# Reading a nanobody interface on YlbF

The target is YlbF, a regulator of sporulation, competence and biofilm development in Bacillota; the chain used here may be one domain of the protein. The binding site lies mostly on its helices, with a small contribution from a loop near the C-terminus.

Target sequence: MRVIEFAKQLGKALAESDEFQKYQQAKQVLDQHEAARVMLDDFRKKQMEYERKKLNGDQLLQPYEEELRKLSAVIGLNPYIREYLMAEFQFSSLMMEVQKIIGKAVGLEMPELENGAGMNAP

The binder is a 113-residue nanobody (VHH) with three variable loops, CDR1, CDR2 and CDR3.

Starting binder: EVQLVESGGGVVQPGGSLRLSCVASRIFSLYQVLAWYRQTPGNQRDWLATIIFFNFTFYADSVKGRFTVSRDNAKNTVYLQMNSLRPEDTALYYCRDGMGRYWGQGTLVTVSS

Predicted structure:
Amino acid sequence: MRVIEFAKQLGKALAESDEFQKYQQAKQVLDQHEAARVMLDDFRKKQMEYERKKLNGDQLLQPYEEELRKLSAVIGLNPYIREYLMAEFQFSSLMMEVQKIIGKAVGLEMPELENGAGMNAP
Amino acid sequence: EVQLVESGGGVVQPGGSLRLSCVASRIFSLYQVLAWYRQTPGNQRDWLATIIFFNFTFYADSVKGRFTVSRDNAKNTVYLQMNSLRPEDTALYYCRDGMGRYWGQGTLVTVSS
């Protein structure tokens, strides 16, 4: 009960944060500009397919990577996409700090100090 | 999480230039957001620049037009090109994955005569 109550308070504080408010505003503006939203959605679909091909060990990924590079340059000029992605980054950074605080408190430190984590995995 | 190591710091005169490097232990994913920060003693770390995807860049007002962030995925490296350096740019500089929780040692930049 006490843990859940503090979690609710944390959720409220996050929802009231400048980072979240700016993120919500940027998302709302992006959603109102359908051409920009569709352009970002199309880029993210292609990005997902590229990452899937890479995970499957597909060869000759360079043409797909070049297409994504060209698309990234184009979407990077769009002010609604730019604002949304920066706000998303800032809110994600806040969320990562919260997760760090919680993890440290319960001893779930990140394993970045693990030397060759794959070599020592059980 | 990718381990990142900063380098390229040093002593330069005002108006000078310096290029910092941030080298990753593994190949960068396109999903990774990489950012540069700096810190002076007794202060919080200040965000400077972010690169998203290949070339989607953002800058803090204090460095816009003077600093340029770029990445070379083949070398697993992100760069911070710093031009027109001022004494107030003296700080310890850090790079970080936007999903990362920990800071490295950083690289020291000193701008003085």

Residues are numbered sequentially along each chain, without antibody-specific numbering. All structures and binding outcomes here are computed, and none is measured in the lab. Each round makes its replacements in the best design so far and is compared with that design.

## 1. Position 53 in CDR2

Is predicted binding to the target lower or higher after p.Phe53Gln?

Prediction: Lower. The binder's Phe53 rests against target Phe43 and Gln47, whereas the glutamine variant cannot be placed on the target with confidence. A flexible amide is probably a poor substitute for a flat ring beside another aromatic residue. The starting design stays.

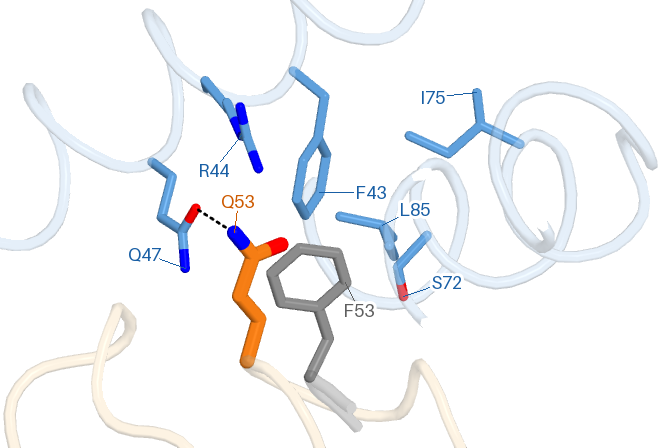
The p.Phe53Gln replacement near target Phe43, Gln47 and Leu85, with the old side chain in gray, the new one in orange and target residues in blue. Here and below, any dashes link polar atoms that lie close in one sampled model; the text counts only contacts that most of the models share.

## 2. Position 56 in CDR2

Is the predicted effect of p.Phe56Tyr on affinity positive, negative or null?

Prediction: Negative. The binder's Phe56 lies against target Gly76, Arg82 and Leu85. Tyrosine adds only a hydroxyl, yet the model finds no reliable binding arrangement. The ring's tip may sit where a polar group lacks room or a hydrogen-bond partner. Phenylalanine is kept.

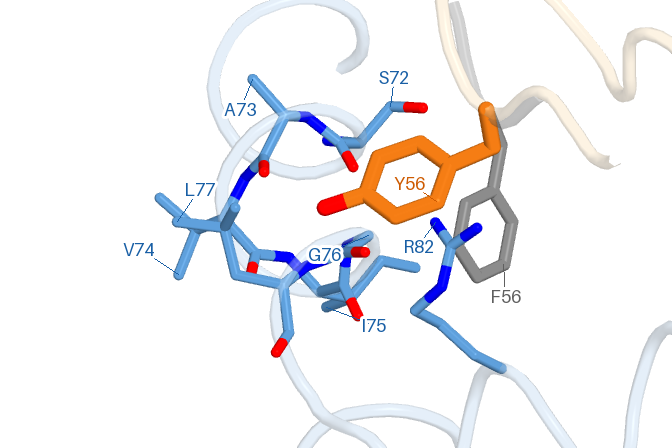
The p.Phe56Tyr variant laid onto the earlier design's pose, near target Ile75, Gly76 and Arg82.

## 3. Positions 53 and 101

I'm deciding whether to order the variant with p.Phe53Lys and p.Arg101Leu. Is it predicted to bind better or worse than the best design so far?

Prediction: Far worse. The binder gives up the ring that meets target Phe43 and Gln47, along with the CDR3 arginine that lies against target Lys100, and its placement becomes uncertain. Round 1 makes losing the ring a plausible cause, but the two effects cannot be separated. Neither replacement is kept.

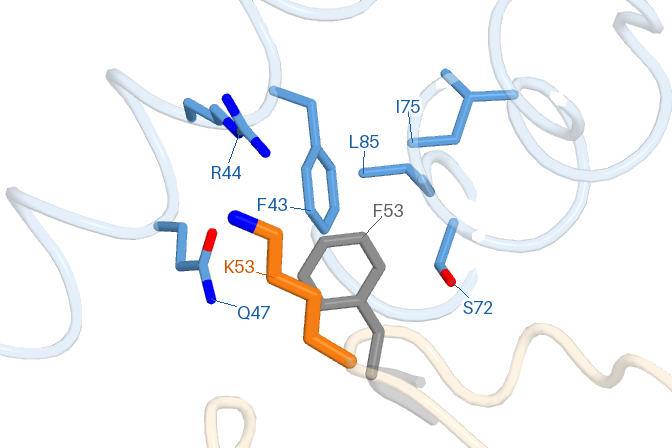
The p.Phe53Lys replacement laid onto the earlier design's pose, near target Phe43, Arg44 and Gln47.

## 4. Position 35 in CDR1

Would you expect p.Ala35Met to help this binder engage the target?

Prediction: No, it should hinder engagement. The binder's Ala35 touches target Phe89, as do its Val33, Trp47 and Thr50. With methionine, no dependable complex emerges. The longer side chain probably crowds a space that suits a methyl group, so alanine stays.

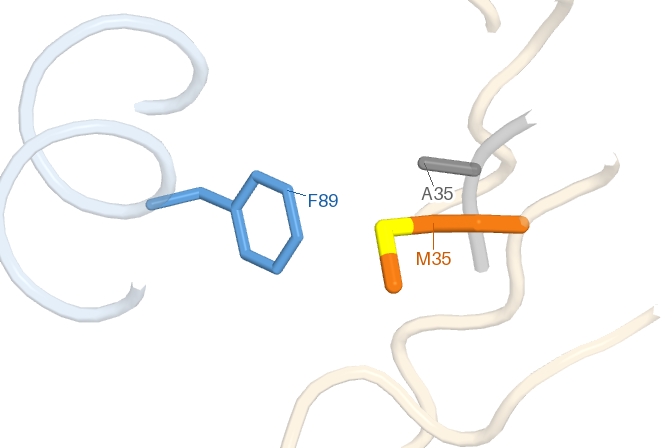
The p.Ala35Met replacement beside target Phe89.

## 5. Position 31 in CDR1

Can you tell me whether p.Tyr31Phe improves or worsens modelled binding?

Prediction: Neither; it looks neutral. The binder's Tyr31 leans on target Gln47 and Glu51. Phenylalanine keeps those contacts and also reaches target Tyr50 as the binder shifts position. The hydroxyl appears dispensable, but removing it brings no advantage, and the design is unchanged.

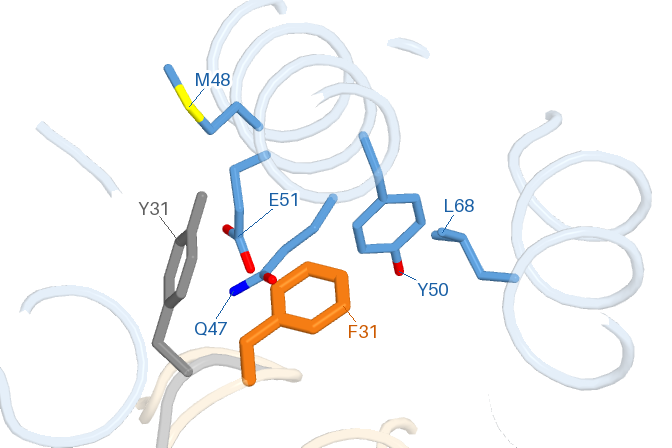
The p.Tyr31Phe replacement near target Gln47, Tyr50 and Glu51.

## 6. Position 101 in CDR3

Does p.Arg101Ile make predicted binding lower or higher?

Prediction: Neither; essentially the same. The binder's Arg101 lies along target Lys100, while isoleucine only grazes target Met96. Arginine and lysine are both positively charged, so their contact may be worth little to begin with. The replacement is not carried forward.

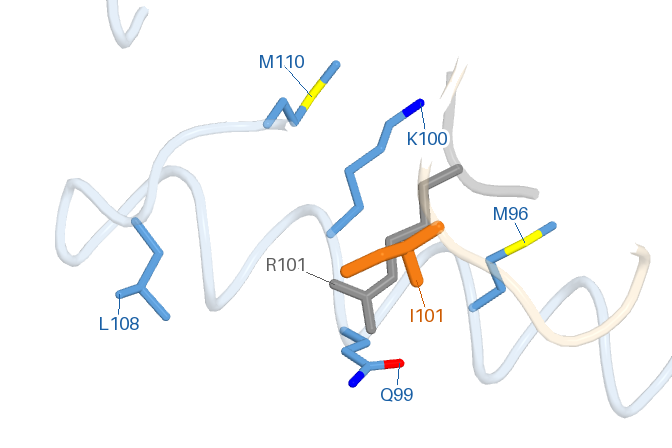
The p.Arg101Ile replacement near target Met96, Gln99 and Lys100.

## 7. Position 52 in CDR2

Is the effect of p.Ile52Ser on computed affinity positive, negative or null?

Prediction: Strongly negative. The binder's Ile52 makes a hydrophobic contact with target Leu85, and the serine variant has no trustworthy pose. A small polar side chain probably leaves that leucine poorly covered and may give the neighbouring CDR2 rings less support. Isoleucine stays.

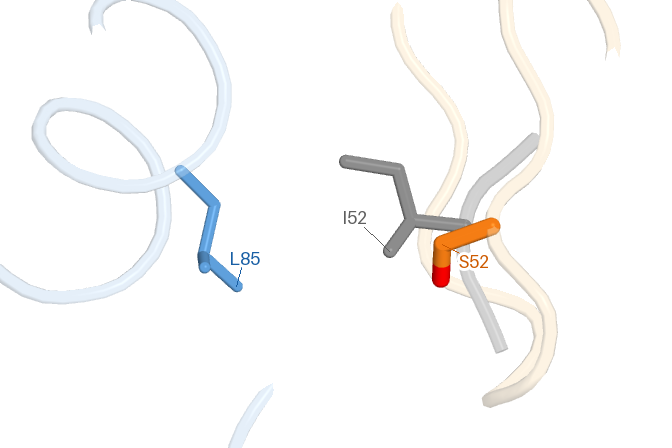
The p.Ile52Ser variant laid onto the earlier design's pose, beside target Leu85.

## 8. Positions 55 and 101

Suppose I order the variant with p.Asn55Asp and p.Arg101Gly. Should I expect better or worse binding?

Prediction: Neither, it's about the same. In CDR2, the binder's Asn55 hydrogen-bonds to target Ser72, which aspartate merely brushes. In CDR3, glycine loses the contact with target Lys100 and forms no lasting substitute. Neither original contact seems essential, although opposing effects could cancel. Both replacements are set aside.

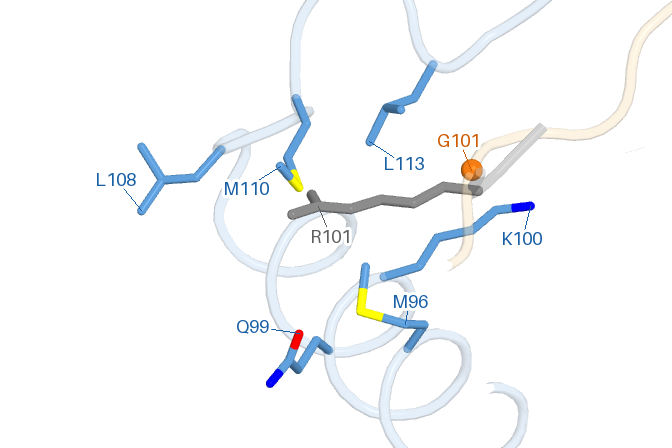
The p.Arg101Gly replacement near target Met96, Gln99 and Lys100.

## 9. Position 101 in CDR3

Would you expect p.Arg101His to help the binder engage the target?

Prediction: No, engagement seems unaffected. Histidine trades the arginine's contact with target Lys100 for contacts with target Met96 and Gln99, including a hydrogen bond to the glutamine. The binder's Leu30 also reaches target Gln47. These additions do not translate into a predicted gain, and arginine remains.

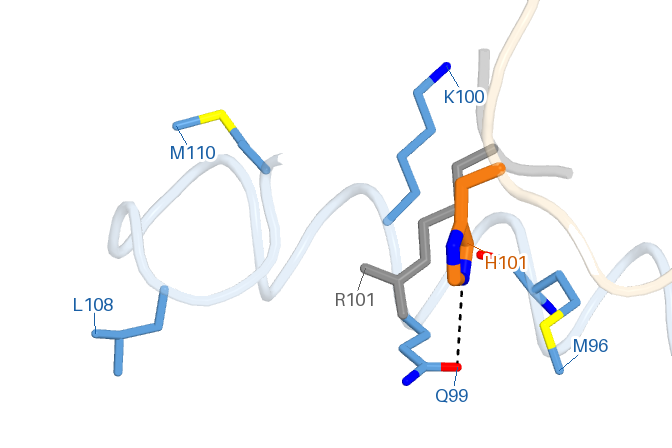
The p.Arg101His replacement near target Met96, Gln99 and Lys100.

## 10. Positions 28 and 53

Can you tell me whether p.Phe28Leu with p.Phe53Leu improves or worsens predicted binding?

Prediction: The pair worsens it. The binder's Phe28, in CDR1, only skims target Lys54, while its Phe53 is seated against target Phe43 and Gln47. With both leucines, the model is unsure where the binder sits. Position 53 is the likelier cause, though this round does not isolate it. Both rings stay.

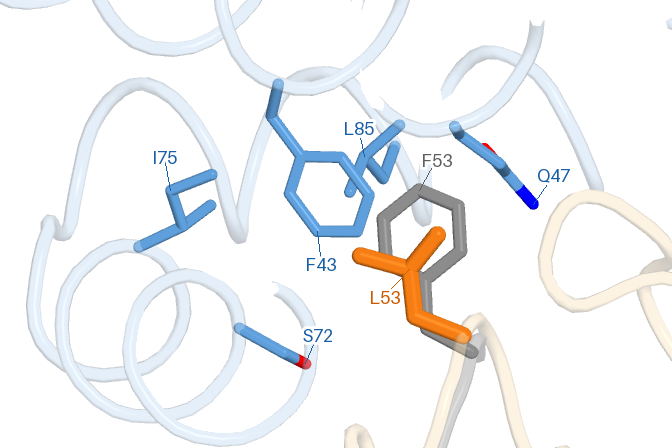
The p.Phe53Leu replacement near target Phe43, Gln47 and Leu85.

## 11. Position 30 in CDR1

Is modelled binding lower or higher after p.Leu30Val?

Prediction: Neither; essentially the same. The binder's Leu30 presses against target Tyr50 and makes a backbone hydrogen bond to target Glu51. The shorter valine has only a glancing contact with target Gln47. The binder shifts, however, and its Tyr31 meets target Arg44, which may compensate. Leucine is retained.

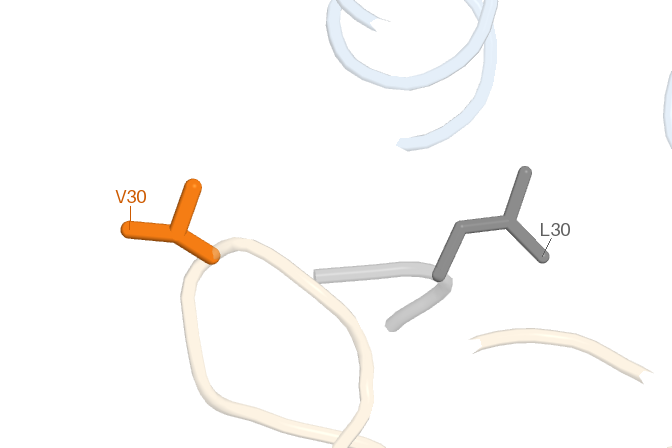
The p.Leu30Val replacement, with the old binder laid onto the new pose and no target residue close enough to be drawn.

## 12. Positions 53 and 56 in CDR2

Is the predicted effect of p.Phe53Gln together with p.Phe56Tyr positive, negative or null?

Prediction: Strongly negative. The binder's original rings cover target Phe43 and Gln47 on one side, and target Gly76, Arg82 and Leu85 on the other. The double variant cannot be positioned reliably. Each replacement is unfavorable alone, and the larger drop suggests that their costs accumulate. Neither is kept.

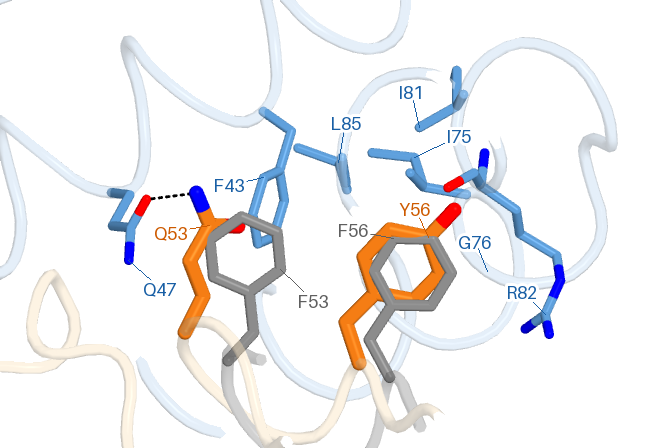
The p.Phe53Gln and p.Phe56Tyr replacements near target Phe43, Gln47, Gly76, Arg82 and Leu85.

## 13. Position 55 in CDR2

I'm considering an order for the p.Asn55Glu variant. Is it expected to bind better or worse than the best design so far?

Prediction: Neither, it's about the same. The binder exchanges its hydrogen bond to target Ser72 for a salt bridge with target Arg69, and its pose shifts. One polar interaction seems to stand in for the other, so an added charge pair need not be a net gain. Asparagine stays.

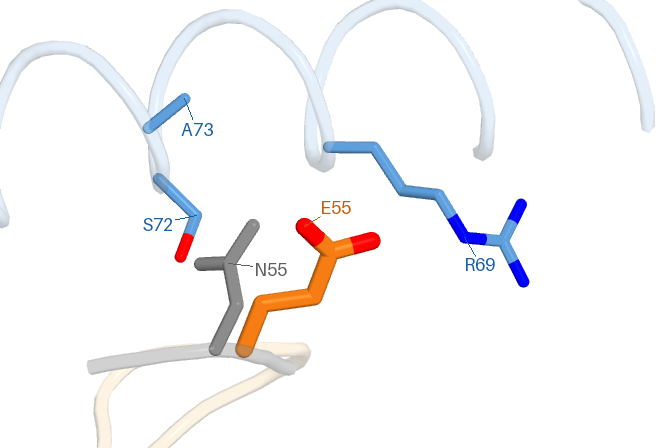
The p.Asn55Glu replacement near target Arg69, Ser72 and Ala73.

## 14. Position 53 in CDR2

Would you expect p.Phe53Ile to help engagement with the target?

Prediction: No, it should hinder engagement severely. The binder loses the ring that meets target Phe43 and Gln47, and no convincing pose is found. Isoleucine is hydrophobic, so that property alone is apparently not enough. Phenylalanine's reach and flat shape probably matter, and it is retained.

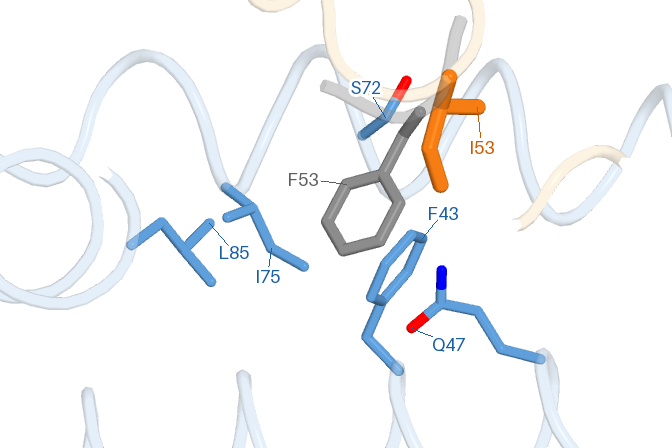
The p.Phe53Ile replacement near target Phe43, Gln47 and Leu85.

## 15. Positions 98 and 101 in CDR3

Can you tell me whether p.Gly98Ala with p.Arg101Tyr improves or worsens computed binding?

Prediction: The pair improves it. The binder's Gly98 hardly reaches target Phe89 and Met96, whereas alanine sits against Phe89. Its Tyr101 keeps the contact with target Lys100 and adds target Met96. Elsewhere, binder Phe58 and Met99 meet target Phe89, and binder Leu30 meets target Gln47. Binder Trp47 loses target Met86, and binder Phe58 loses target Arg82.

Fuller coverage of the hydrophobic surface around target Phe89 and Met96 may explain the gain. Neither replacement is tested alone, so they share the credit. Both enter the best design so far.

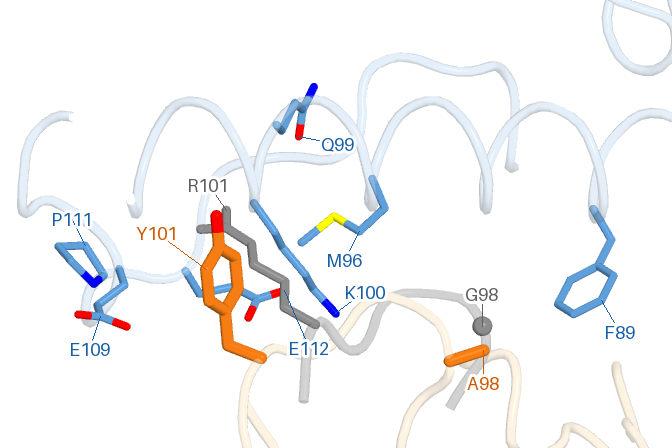
The p.Gly98Ala and p.Arg101Tyr replacements near target Phe89, Met96, Lys100 and Pro111.

## 16. Position 27 in CDR1

Is predicted binding lower or higher after p.Ile27Glu?

Prediction: Higher. The binder's Ile27 lies against target Lys54. Glutamate preserves that contact and adds a salt bridge to the same lysine. Unlike in round 13, the charge pair comes without giving up an existing interaction, which may be why it pays. The replacement is carried forward.

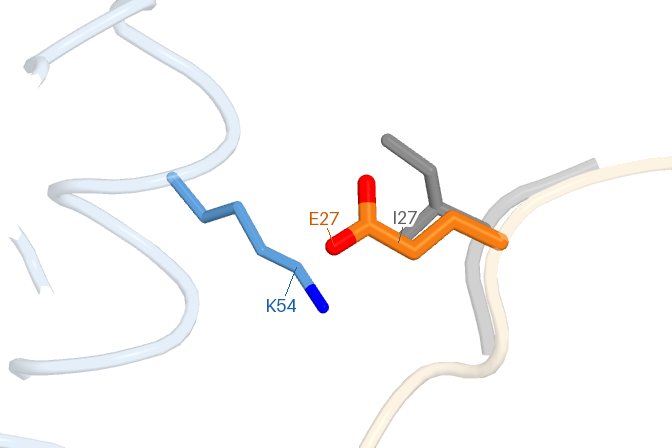
The p.Ile27Glu replacement beside target Lys54.

## 17. Position 54 in CDR2

Is the modelled effect of p.Phe54Trp on affinity positive, negative or null?

Prediction: Negative. The binder's Phe54 fits against target Glu65, Leu68 and Arg69. Tryptophan keeps these partners and adds target Ser72, but binder Ile52 loses touch with target Leu85. The larger ring may displace the loop at the expense of a more useful contact. Phenylalanine stays.

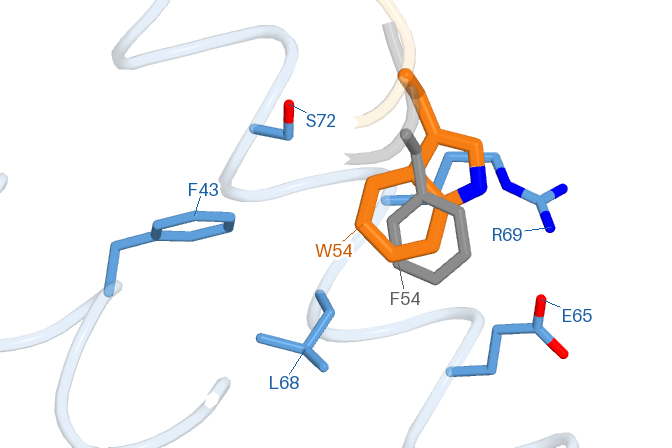
The p.Phe54Trp replacement near target Glu65, Leu68, Arg69 and Ser72.

## 18. Position 53 in CDR2

If I order the variant with p.Phe53Leu alone, should it bind better or worse than the best design so far?

Prediction: Worse; binding drops. The binder's Phe53 now spans target Phe43, Gln47 and Leu85, of which leucine reaches only Phe43. Binder Trp47, Ile52 and Phe56 also lose their contacts with target Phe89, Leu85 and Arg82, respectively. The ring appears to help seat the wider interface, and it is kept.

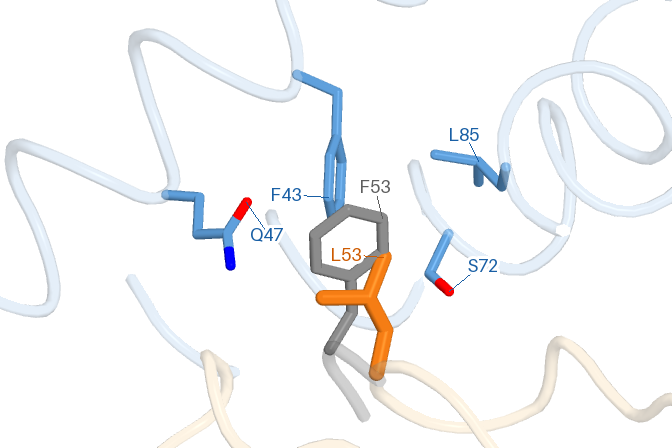
The p.Phe53Leu replacement near target Phe43, Gln47, Ser72 and Leu85.

## 19. Position 52 in CDR2

Would you expect p.Ile52Leu to help this binder engage the target?

Prediction: Yes, it should help. Both side chains contact target Leu85, and with leucine the binder's Asn55 gains a hydrogen bond to the backbone of target Ala73. Leucine keeps the hydrophobic bulk that serine lacks, and its different branching may let CDR2 settle more comfortably. The replacement is kept.

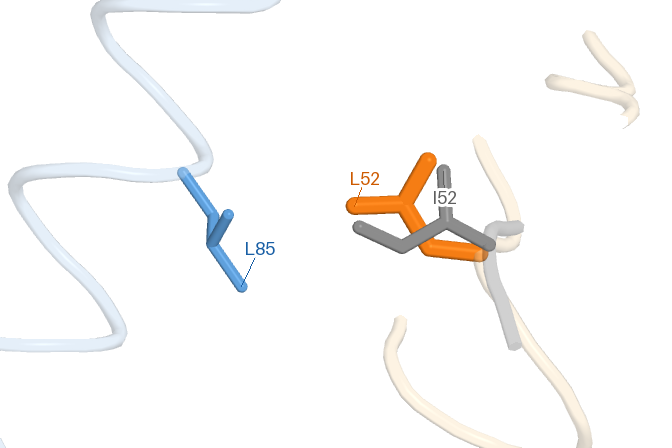
The p.Ile52Leu replacement beside target Leu85.

## The best design overall

The best design carries p.Ile27Glu, p.Ile52Leu, p.Gly98Ala and p.Arg101Tyr. It is predicted to bind far better than the starting design, and its interface is modelled with confidence.

Final binder: EVQLVESGGGVVQPGGSLRLSCVASREFSLYQVLAWYRQTPGNQRDWLATILFFNFTFYADSVKGRFTVSRDNAKNTVYLQMNSLRPEDTALYYCRDAMGYYWGQGTLVTVSS

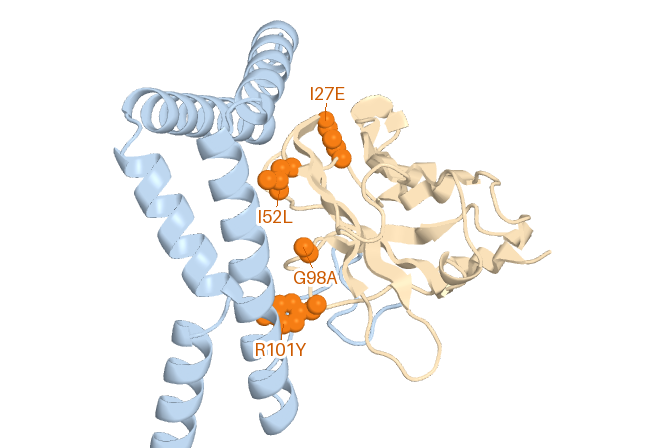
The whole final complex, with the target in pale blue, the binder in pale orange and the side chains that differ from the start as orange spheres.

## What this target wants from a binder

The predictions favor a hydrophobic, aromatic CDR2 at the heart of the interface. Binder position 53 does best as phenylalanine, against target Phe43, Gln47 and Leu85. Phenylalanine is also preferred at binder 54, facing target Glu65, Leu68 and Arg69, and at binder 56, facing target Ile75, Gly76, Arg82 and Leu85. Binder 52 needs hydrophobic bulk against target Leu85, with leucine the best of those tried.

Around target Phe89, Met96 and Lys100, the predictions favor a small residue at binder 35 and the pairing of alanine at 98 with tyrosine at 101. In CDR1, they favor glutamate at binder 27, opposite target Lys54. Binder positions 30, 31, 55 and 101 tolerate some variation with little predicted change.

The predictions argue against polar or aliphatic substitutes for binder Phe53, serine at 52, tyrosine at 56, and extra bulk at 35 or 54. A new contact appears most useful when it leaves the existing CDR2 packing intact.